How can a binder grip a patch of protein that mixes charges with very little grease? On this HicA-like toxin from Streptomyces, an aspartate and an arginine lie side by side on a strand, near small valines, a threonine and a loop bearing proline and another aspartate. A partner has to satisfy the polar groups it covers while finding enough nonpolar surface to rest against.

The target sequence is: MSGSKDFRELLDKVREQGFDVRLGGSGHWVVTSPDGDVTSVSRTPRGGRALANTRARLRRIGAQV

The starting binder, a nanobody numbered sequentially along its chain, is: QVQLQESGGGLVQPGGSLRLSCAASGSTSNAYMMGWYRQTPGNQRELVATISIRGNIYYADSLKGRFTISRENAENTVYLQMNSLKPEDTAIYYCKYLIAVGELRMETYWGQGTQVTVSS

The two are predicted to dock like this:
Amino acid sequence: MSGSKDFRELLDKVREQGFDVRLGGSGHWVVTSPDGDVTSVSRTPRGGRALANTRARLRRIGAQV
Amino acid sequence: QVQLQESGGGLVQPGGSLRLSCAASGSTSNAYMMGWYRQTPGNQRELVATISIRGNIYYADSLKGRFTISRENAENTVYLQMNSLKPEDTAIYYCKYLIAVGELRMETYWGQGTQVTVSS
Repeated sequence: MSGSKDFRELLDKVREQGFDVRLGGSGHWVVTSPDGDVTSVSRTPRGGRALANTRARLRRIGAQV
Repeated sequence: QVQLQESGGGLVQPGGSLRLSCAASGSTSNAYMMGWYRQTPGNQRELVATISIRGNIYYADSLKGRFTISRENAENTVYLQMNSLKPEDTAIYYCKYLIAVGELRMETYWGQGTQVTVSS
């Protein structure tokens, strides 16, 4: 339950940094940096490990999270 | 091959306004994301604003309220309206387009740049 709020805040943080966030065809969020780097993240990550993996993927394309 | 052409730069007095435009030519779909960057000698290009194909807009914090980005998808064109210009806004302004070439892959295209000079 708390992970859902944390995940939404994470997506909001990357949007505030100029990243584009959209739904992909396979139930993942597709996140695009202003530099054109793209990654996908789970739509509904569960647990701390899943959230940490999401942060790592976002950091890899330049997000400050 | 996509080519971007900026226009609308020039010399303007402090407090004045300019409207930059950038149009794409060549074989391309509408850009996934369009943006404006600026650069002074010896410094990195700095993000000014972006607008996505869905209309989501981002501005760099220092420029909020003075600059407005917009896009016209029918002509694959992006605009930057610059108001209340200051000498600190003097720079070469570049447009950038991100074109989707796959679900998870973008190609980046830059314009040649247009000089904006705000005389003090």

Every structure and outcome here comes from computation, and none from experiment. Each design is made from the current lead, initially the starting nanobody, and its substitutions carry forward only if it is a better predicted binder. Substitutions are always in the nanobody.

Problem. What follows from Tyr58→His in CDR2 and Glu103→Asp in CDR3?

Solution. The design is a poorer predicted binder. Tyr58 lies against the target's Glu16, Gln17 and Gly18, and the backbone of Glu103 hydrogen-bonds to target Arg22. Both replacements are smaller, but the variant cannot be placed reliably, so the cause is unclear.

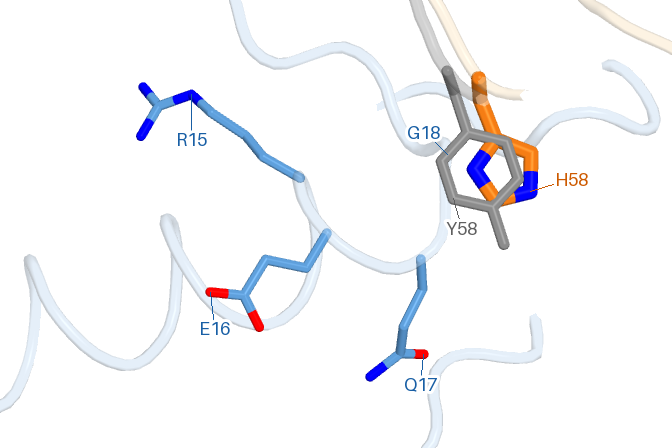
Tyr58→His beside target residues Arg15 to Gly18, with the old side chain gray, the new one orange and the target blue. Here and below, any dashes link polar atoms that lie close in one sampled model; the text counts only contacts that most of the models share.

Problem. How does Tyr32→Arg in CDR1 fare with Lys96→Arg and Thr108→Lys in CDR3?

Solution. It makes a comparable predicted binder, and the lead stays. Tyr32 hydrogen-bonds to the target's Asp20 and Arg22 and packs against both and Thr32. Arginine forms a salt bridge with Asp20 but brings positive charge near Arg22. Arg96 keeps the hydrogen bond to the backbone of target Pro34 while losing the salt bridge to Asp35, whose backbone now bonds to Lys108. Gains and losses may cancel.

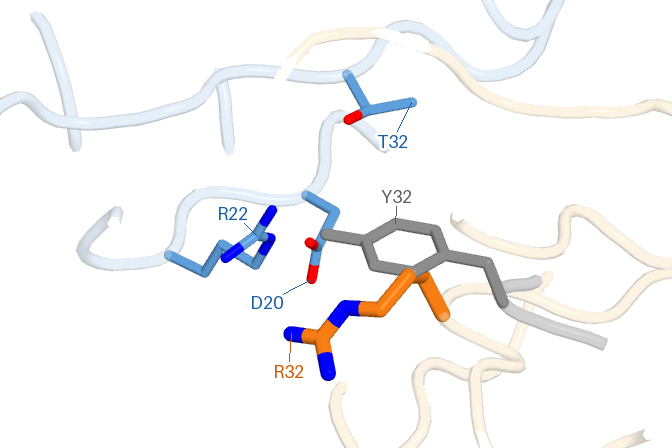
Tyr32→Arg with target Asp20, Arg22 and Thr32.

Problem. What happens with Leu98→Asn and Glu103→Leu, both in CDR3?

Solution. A much poorer predicted binder results, with no dependable pose. Leu98 rests on target Gly36, a contact that polar asparagine may suit less well. Glu103 bonds to target Arg22 through its backbone, which leucine shares, so that bond alone does not explain the drop.

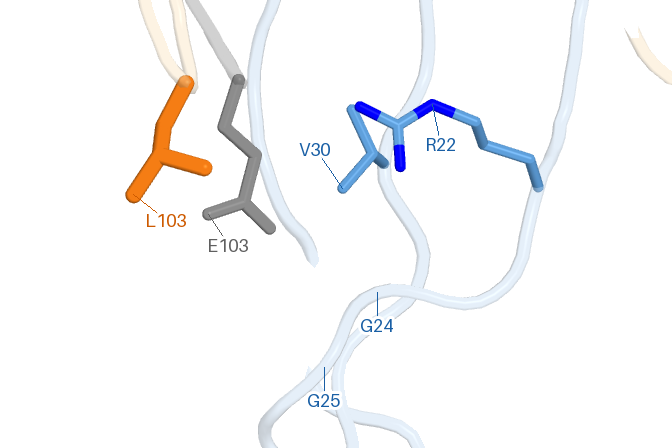
Glu103→Leu with target Arg22, Gly24, Gly25 and Val30.

Problem. What is the effect of Tyr32→Asp with Leu98→Trp?

Solution. This is a poorer predicted binder, and its placement is uncertain. Aspartate removes the ring covering the target's Asp20, Arg22 and Thr32 and could repel Asp20. Tryptophan adds bulk where leucine meets target Gly36. Their effects cannot be separated.

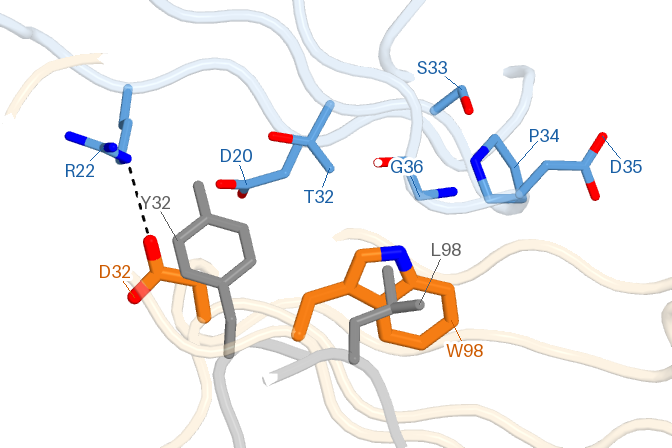
Leu98→Trp and Tyr32→Asp with target Asp20, Arg22 and Thr32 to Gly36.

Problem. How does Tyr32→Phe do alongside Ser52→Thr and Asn56→Thr in CDR2?

Solution. The combination is a poorer predicted binder. Phenylalanine preserves the packing on the target's Asp20, Arg22 and Thr32 but, lacking a hydroxyl, loses the hydrogen bonds, a plausible cost. Position 52 still only grazes target Asp20, and position 56 loses its faint contact there.

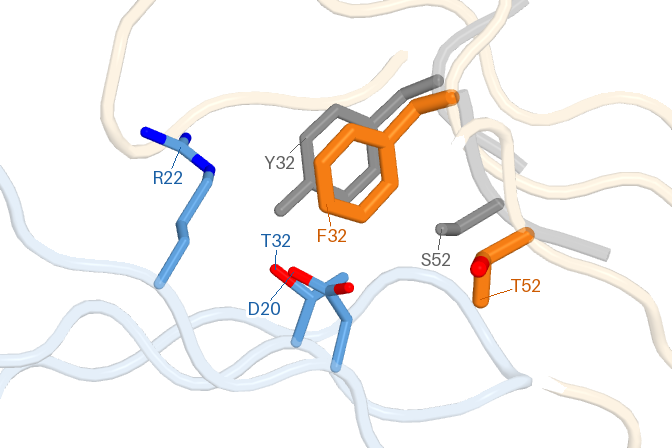
Tyr32→Phe and Ser52→Thr with target Asp20, Arg22 and Thr32.

Problem. What comes of Ser52→Leu together with Leu104→Asn in CDR3?

Solution. The design is a far poorer predicted binder and finds no convincing pose. Leu104 sits on the target's Val30 and Val38, nonpolar side chains that offer asparagine no hydrogen bonds. Leucine at 52 may also crowd target Asp20, which serine just brushes.

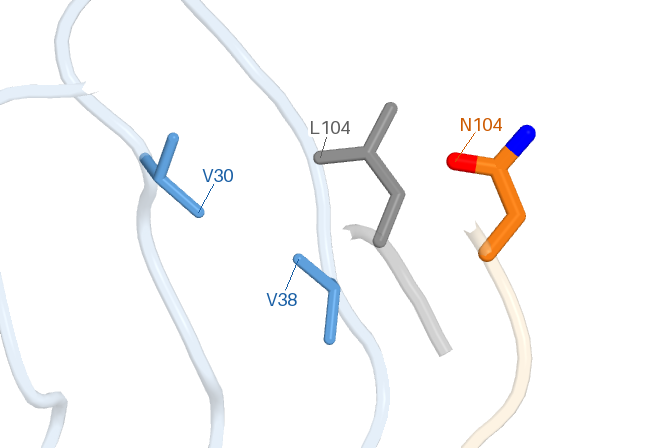
Leu104→Asn, overlaid on the lead's pose, with target Val30 and Val38.

Problem. What do Ser52→Tyr and Asn56→Ser produce?

Solution. They give a much poorer predicted binder. Both original residues sit at the edge of target Asp20. A ring at 52 may be too large for that space, though no trustworthy pose is available to confirm it.

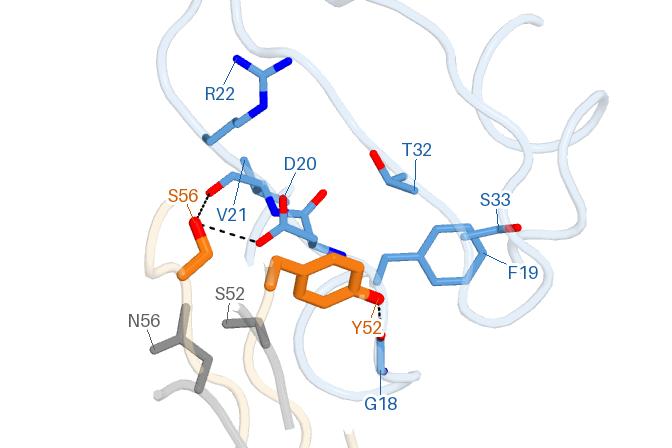
Ser52→Tyr and Asn56→Ser near target Gly18 to Arg22, Thr32 and Ser33.

Problem. Where do Tyr58→Ser and Leu98→Phe leave the design?

Solution. It is a poorer predicted binder. Ser58 trades the ring's packing for hydrogen bonds to the backbone of target Glu16 and Gly18, while Phe98 extends from target Gly36 to Thr32 and Pro34. However, Tyr32 now bonds to target Thr32 instead of Asp20 and Arg22, and Lys96 loses its salt bridge to target Asp35. The new contacts apparently fail to repay the losses.

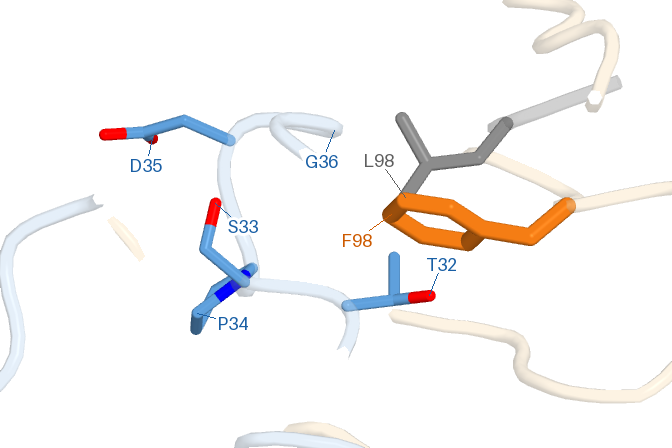
Leu98→Phe with target Thr32 to Gly36.

Problem. What is the result of Tyr32→Phe, Tyr58→Ile and Thr108→Val?

Solution. The outcome is a far poorer predicted binder, with no settled placement. Position 32 loses its hydroxyl beside target Asp20 and Arg22, position 58 its ring beside target Glu16 to Gly18, and position 108 its polarity near target Asp35. Any of these could contribute.

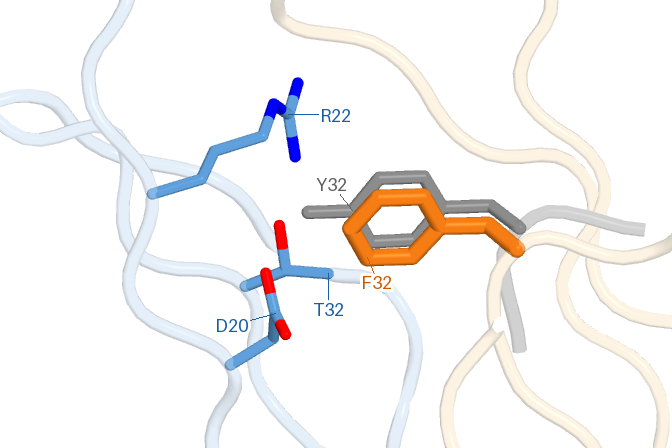
Tyr32→Phe with target Asp20, Arg22 and Thr32.

Problem. How do Ser52→Asn, Tyr58→Arg and Glu103→Phe compare with the current lead?

Solution. Together they make a much poorer predicted binder. They enlarge the side chain near target Asp20, replace the ring on target Gly18 with a flexible charge, and remove an acid near target Arg22. With the pose unresolved, no single cause stands out.

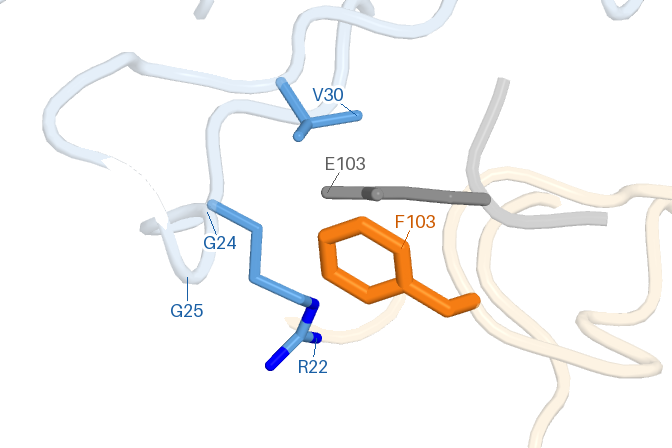
Glu103→Phe with target Arg22, Gly24, Gly25 and Val30.

Problem. What follows from Arg54→Leu and Asn56→Thr, both in CDR2?

Solution. This design is a better predicted binder and becomes the current lead. Leu54 gives up arginine's salt bridge to target Asp20 but still packs on target Arg22, now without a like charge. Thr56 hydrogen-bonds to Asp20 and packs against it and target Gly18. Elsewhere, the binder's Met33 reaches target Thr32, Tyr58 shifts from target Gln17 to Pro34, and the binder's Tyr37 bonds to target Asp35 as Lys96 lets go of that loop. Neutral partners may suit the adjacent charges better, although Asn56→Thr also appeared in a poorer design and neither substitution is tested alone.

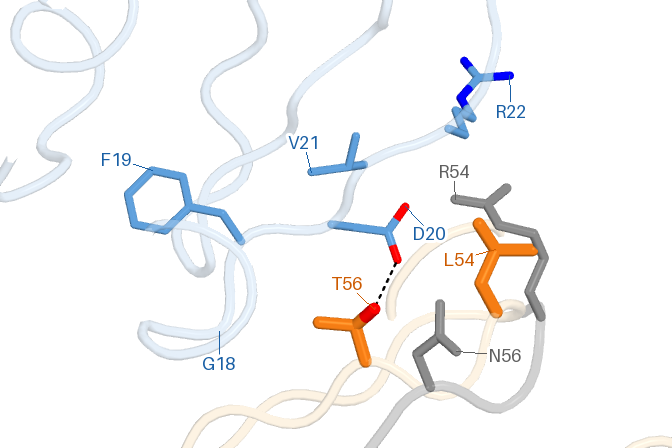
Arg54→Leu and Asn56→Thr with target Gly18 to Arg22.

Problem. What happens with Tyr32→Ala, Tyr58→His and, in CDR3, Gly102→Tyr?

Solution. A far poorer predicted binder emerges, and it cannot be positioned with confidence. Alanine cannot reproduce the hydrogen bond from Tyr32 to target Asp20, histidine offers less surface to target Gly18 and Pro34, and tyrosine adds bulk where glycine skims target Arg22.

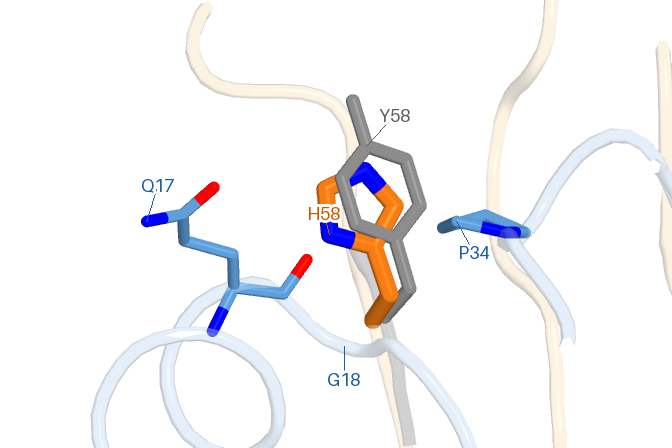
Tyr58→His, overlaid on the lead's pose, with target Gln17, Gly18 and Pro34.

Problem. What is the effect of Ser52→Thr, Tyr58→Trp and Leu98→Trp?

Solution. The design is a better predicted binder, and all three carry forward. Trp58 moves from tyrosine's position on target Gly18 and Pro34 to cover Glu16 through Gly18, hydrogen-bonding to the backbone of Arg15 and Glu16. Where Leu98 hardly reaches target Gly36, Trp98 packs on Pro34 and bonds to its backbone. Broad rings with an NH donor plausibly suit such exposed backbone. The gain comes despite Thr52 losing serine's bond to target Asp20 and Tyr37 releasing target Asp35. Leu98→Trp earlier accompanied a poorer result, so context may matter.

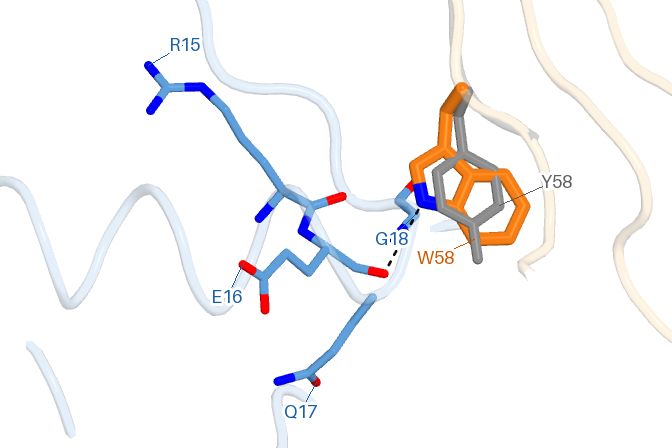
Tyr58→Trp, with the old binder overlaid on the new pose, beside target Arg15 to Gly18.

Problem. How do Tyr32→Arg and Leu104→Ala fare?

Solution. They yield a much poorer predicted binder whose pose is uncertain. Alanine is too short to match Leu104 across the target's Val30, Val38 and Ser40. That is the likelier cause, since arginine at 32 was tolerated once, albeit in a different background, but losing the tyrosine's bond to target Asp20 may also count.

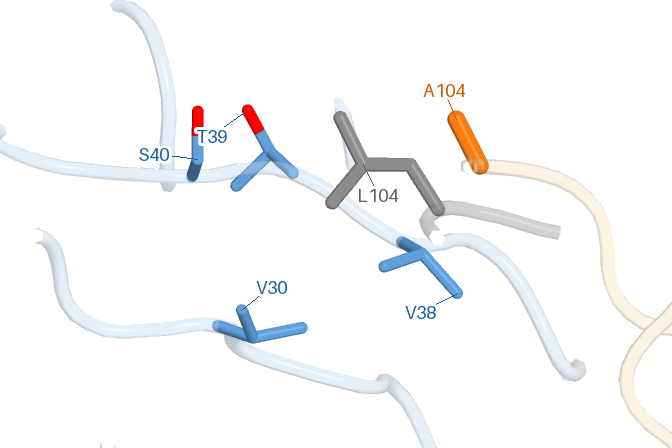
Leu104→Ala, overlaid on the lead's pose, with target Val30 and Val38 to Ser40.

Problem. What comes of Tyr32→Ile with Thr56→Ser?

Solution. This is a far poorer predicted binder, lacking a reliable pose. Isoleucine has neither the hydroxyl that bonds to target Asp20 nor the flat ring that meets Arg22. Thr56 only brushes Asp20 in the current lead, so suspicion falls mainly on position 32.

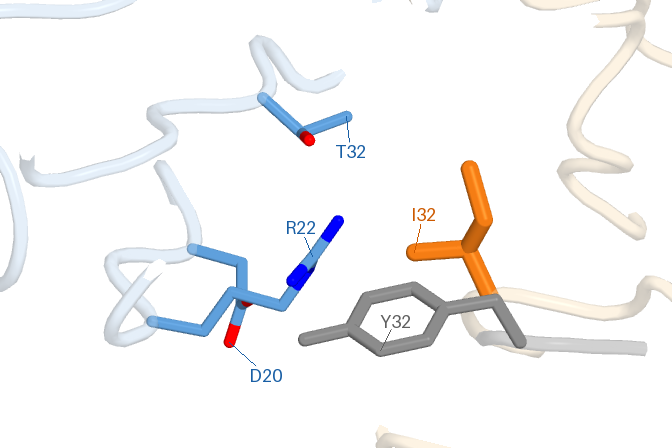
Tyr32→Ile, overlaid on the lead's pose, with target Asp20, Arg22 and Thr32.

Problem. What do Gly102→Ser and Met106→Leu in CDR3 produce?

Solution. The pair gives a better predicted binder, which takes over as the current lead. Met106 packs on target Thr32 and Val38; Leu106 keeps Val38 and meets Gly36, while the binder's Tyr32 regains contact with target Thr32. Branched leucine may fit this shallow surface more neatly. Neither glycine nor serine at 102 touches the target consistently, so contacts cannot reveal that substitution's share.

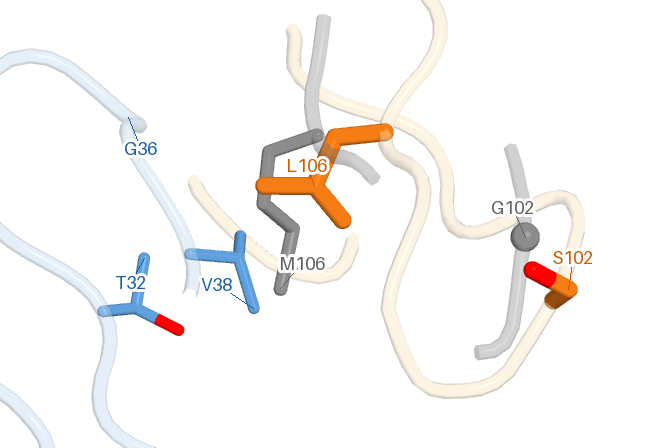
Met106→Leu and Gly102→Ser with target Thr32, Gly36 and Val38.

Problem. Where do Tyr32→His and Thr56→Val leave the design?

Solution. It is a much poorer predicted binder. His32 still packs on target Arg22 but hydrogen-bonds to Thr32 instead of Asp20. Val56 keeps threonine's shape and its packing on target Asp20 but cannot hydrogen-bond, and Met33 slips off target Thr32. Covering a carboxylate while withdrawing its donors is probably costly.

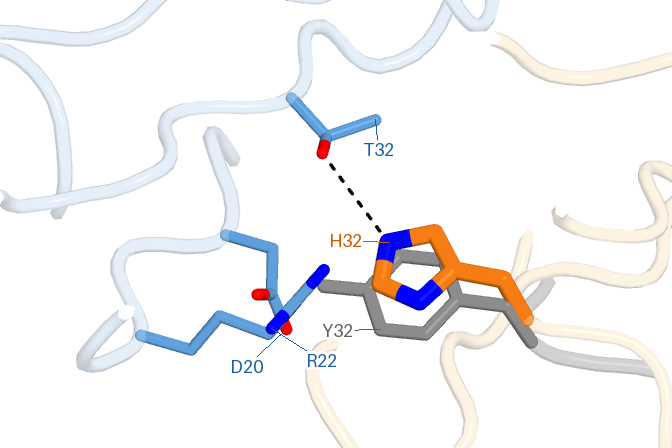
Tyr32→His with target Asp20, Arg22 and Thr32.

The best design carries Ser52→Thr, Arg54→Leu, Asn56→Thr, Tyr58→Trp, Leu98→Trp, Gly102→Ser and Met106→Leu. It is a far better predicted binder than the start, with a confidently modelled interface.

Its sequence is: QVQLQESGGGLVQPGGSLRLSCAASGSTSNAYMMGWYRQTPGNQRELVATITILGTIWYADSLKGRFTISRENAENTVYLQMNSLKPEDTAIYYCKYWIAVSELRLETYWGQGTQVTVSS

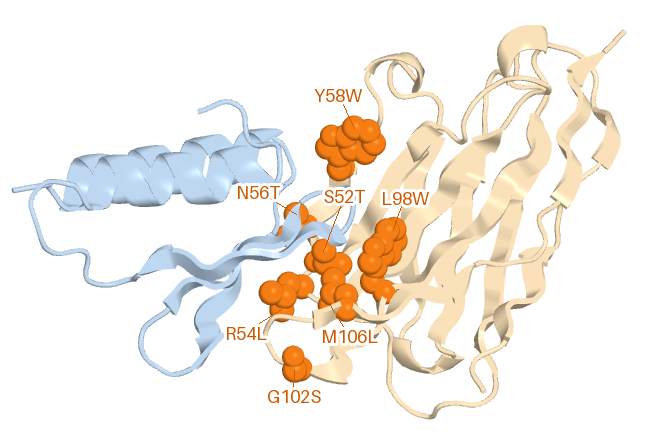
The final complex, with the target pale blue, the binder pale orange and side chains that differ from the start as orange spheres.

What does this target want? The predictions favor neutral hydrogen-bond donors around its Asp20, supplied in the final model by the binder's Tyr32, Thr52 and Thr56. Target Arg22 takes packing from Tyr32 and Leu54 and a backbone hydrogen bond from Glu103, while target Thr32 lies against Tyr32 and Met33. Leucines at 104 and 106 suit the patch formed by the target's Val30, Gly36 and Val38. Large aromatics suit its loops: Trp58 ends up on target Gly18 and Pro34, and Trp98 on Asp35 and Gly36, with the framework's Leu47 also touching Pro34 and Asp35.

The predictions argue against stripping hydroxyls from around target Asp20, putting bulky residues at binder position 52, shrinking Leu104 or making it polar, and replacing Glu103. The starting salt bridges appear dispensable. Because every design combines substitutions, each preference for a single position remains an inference.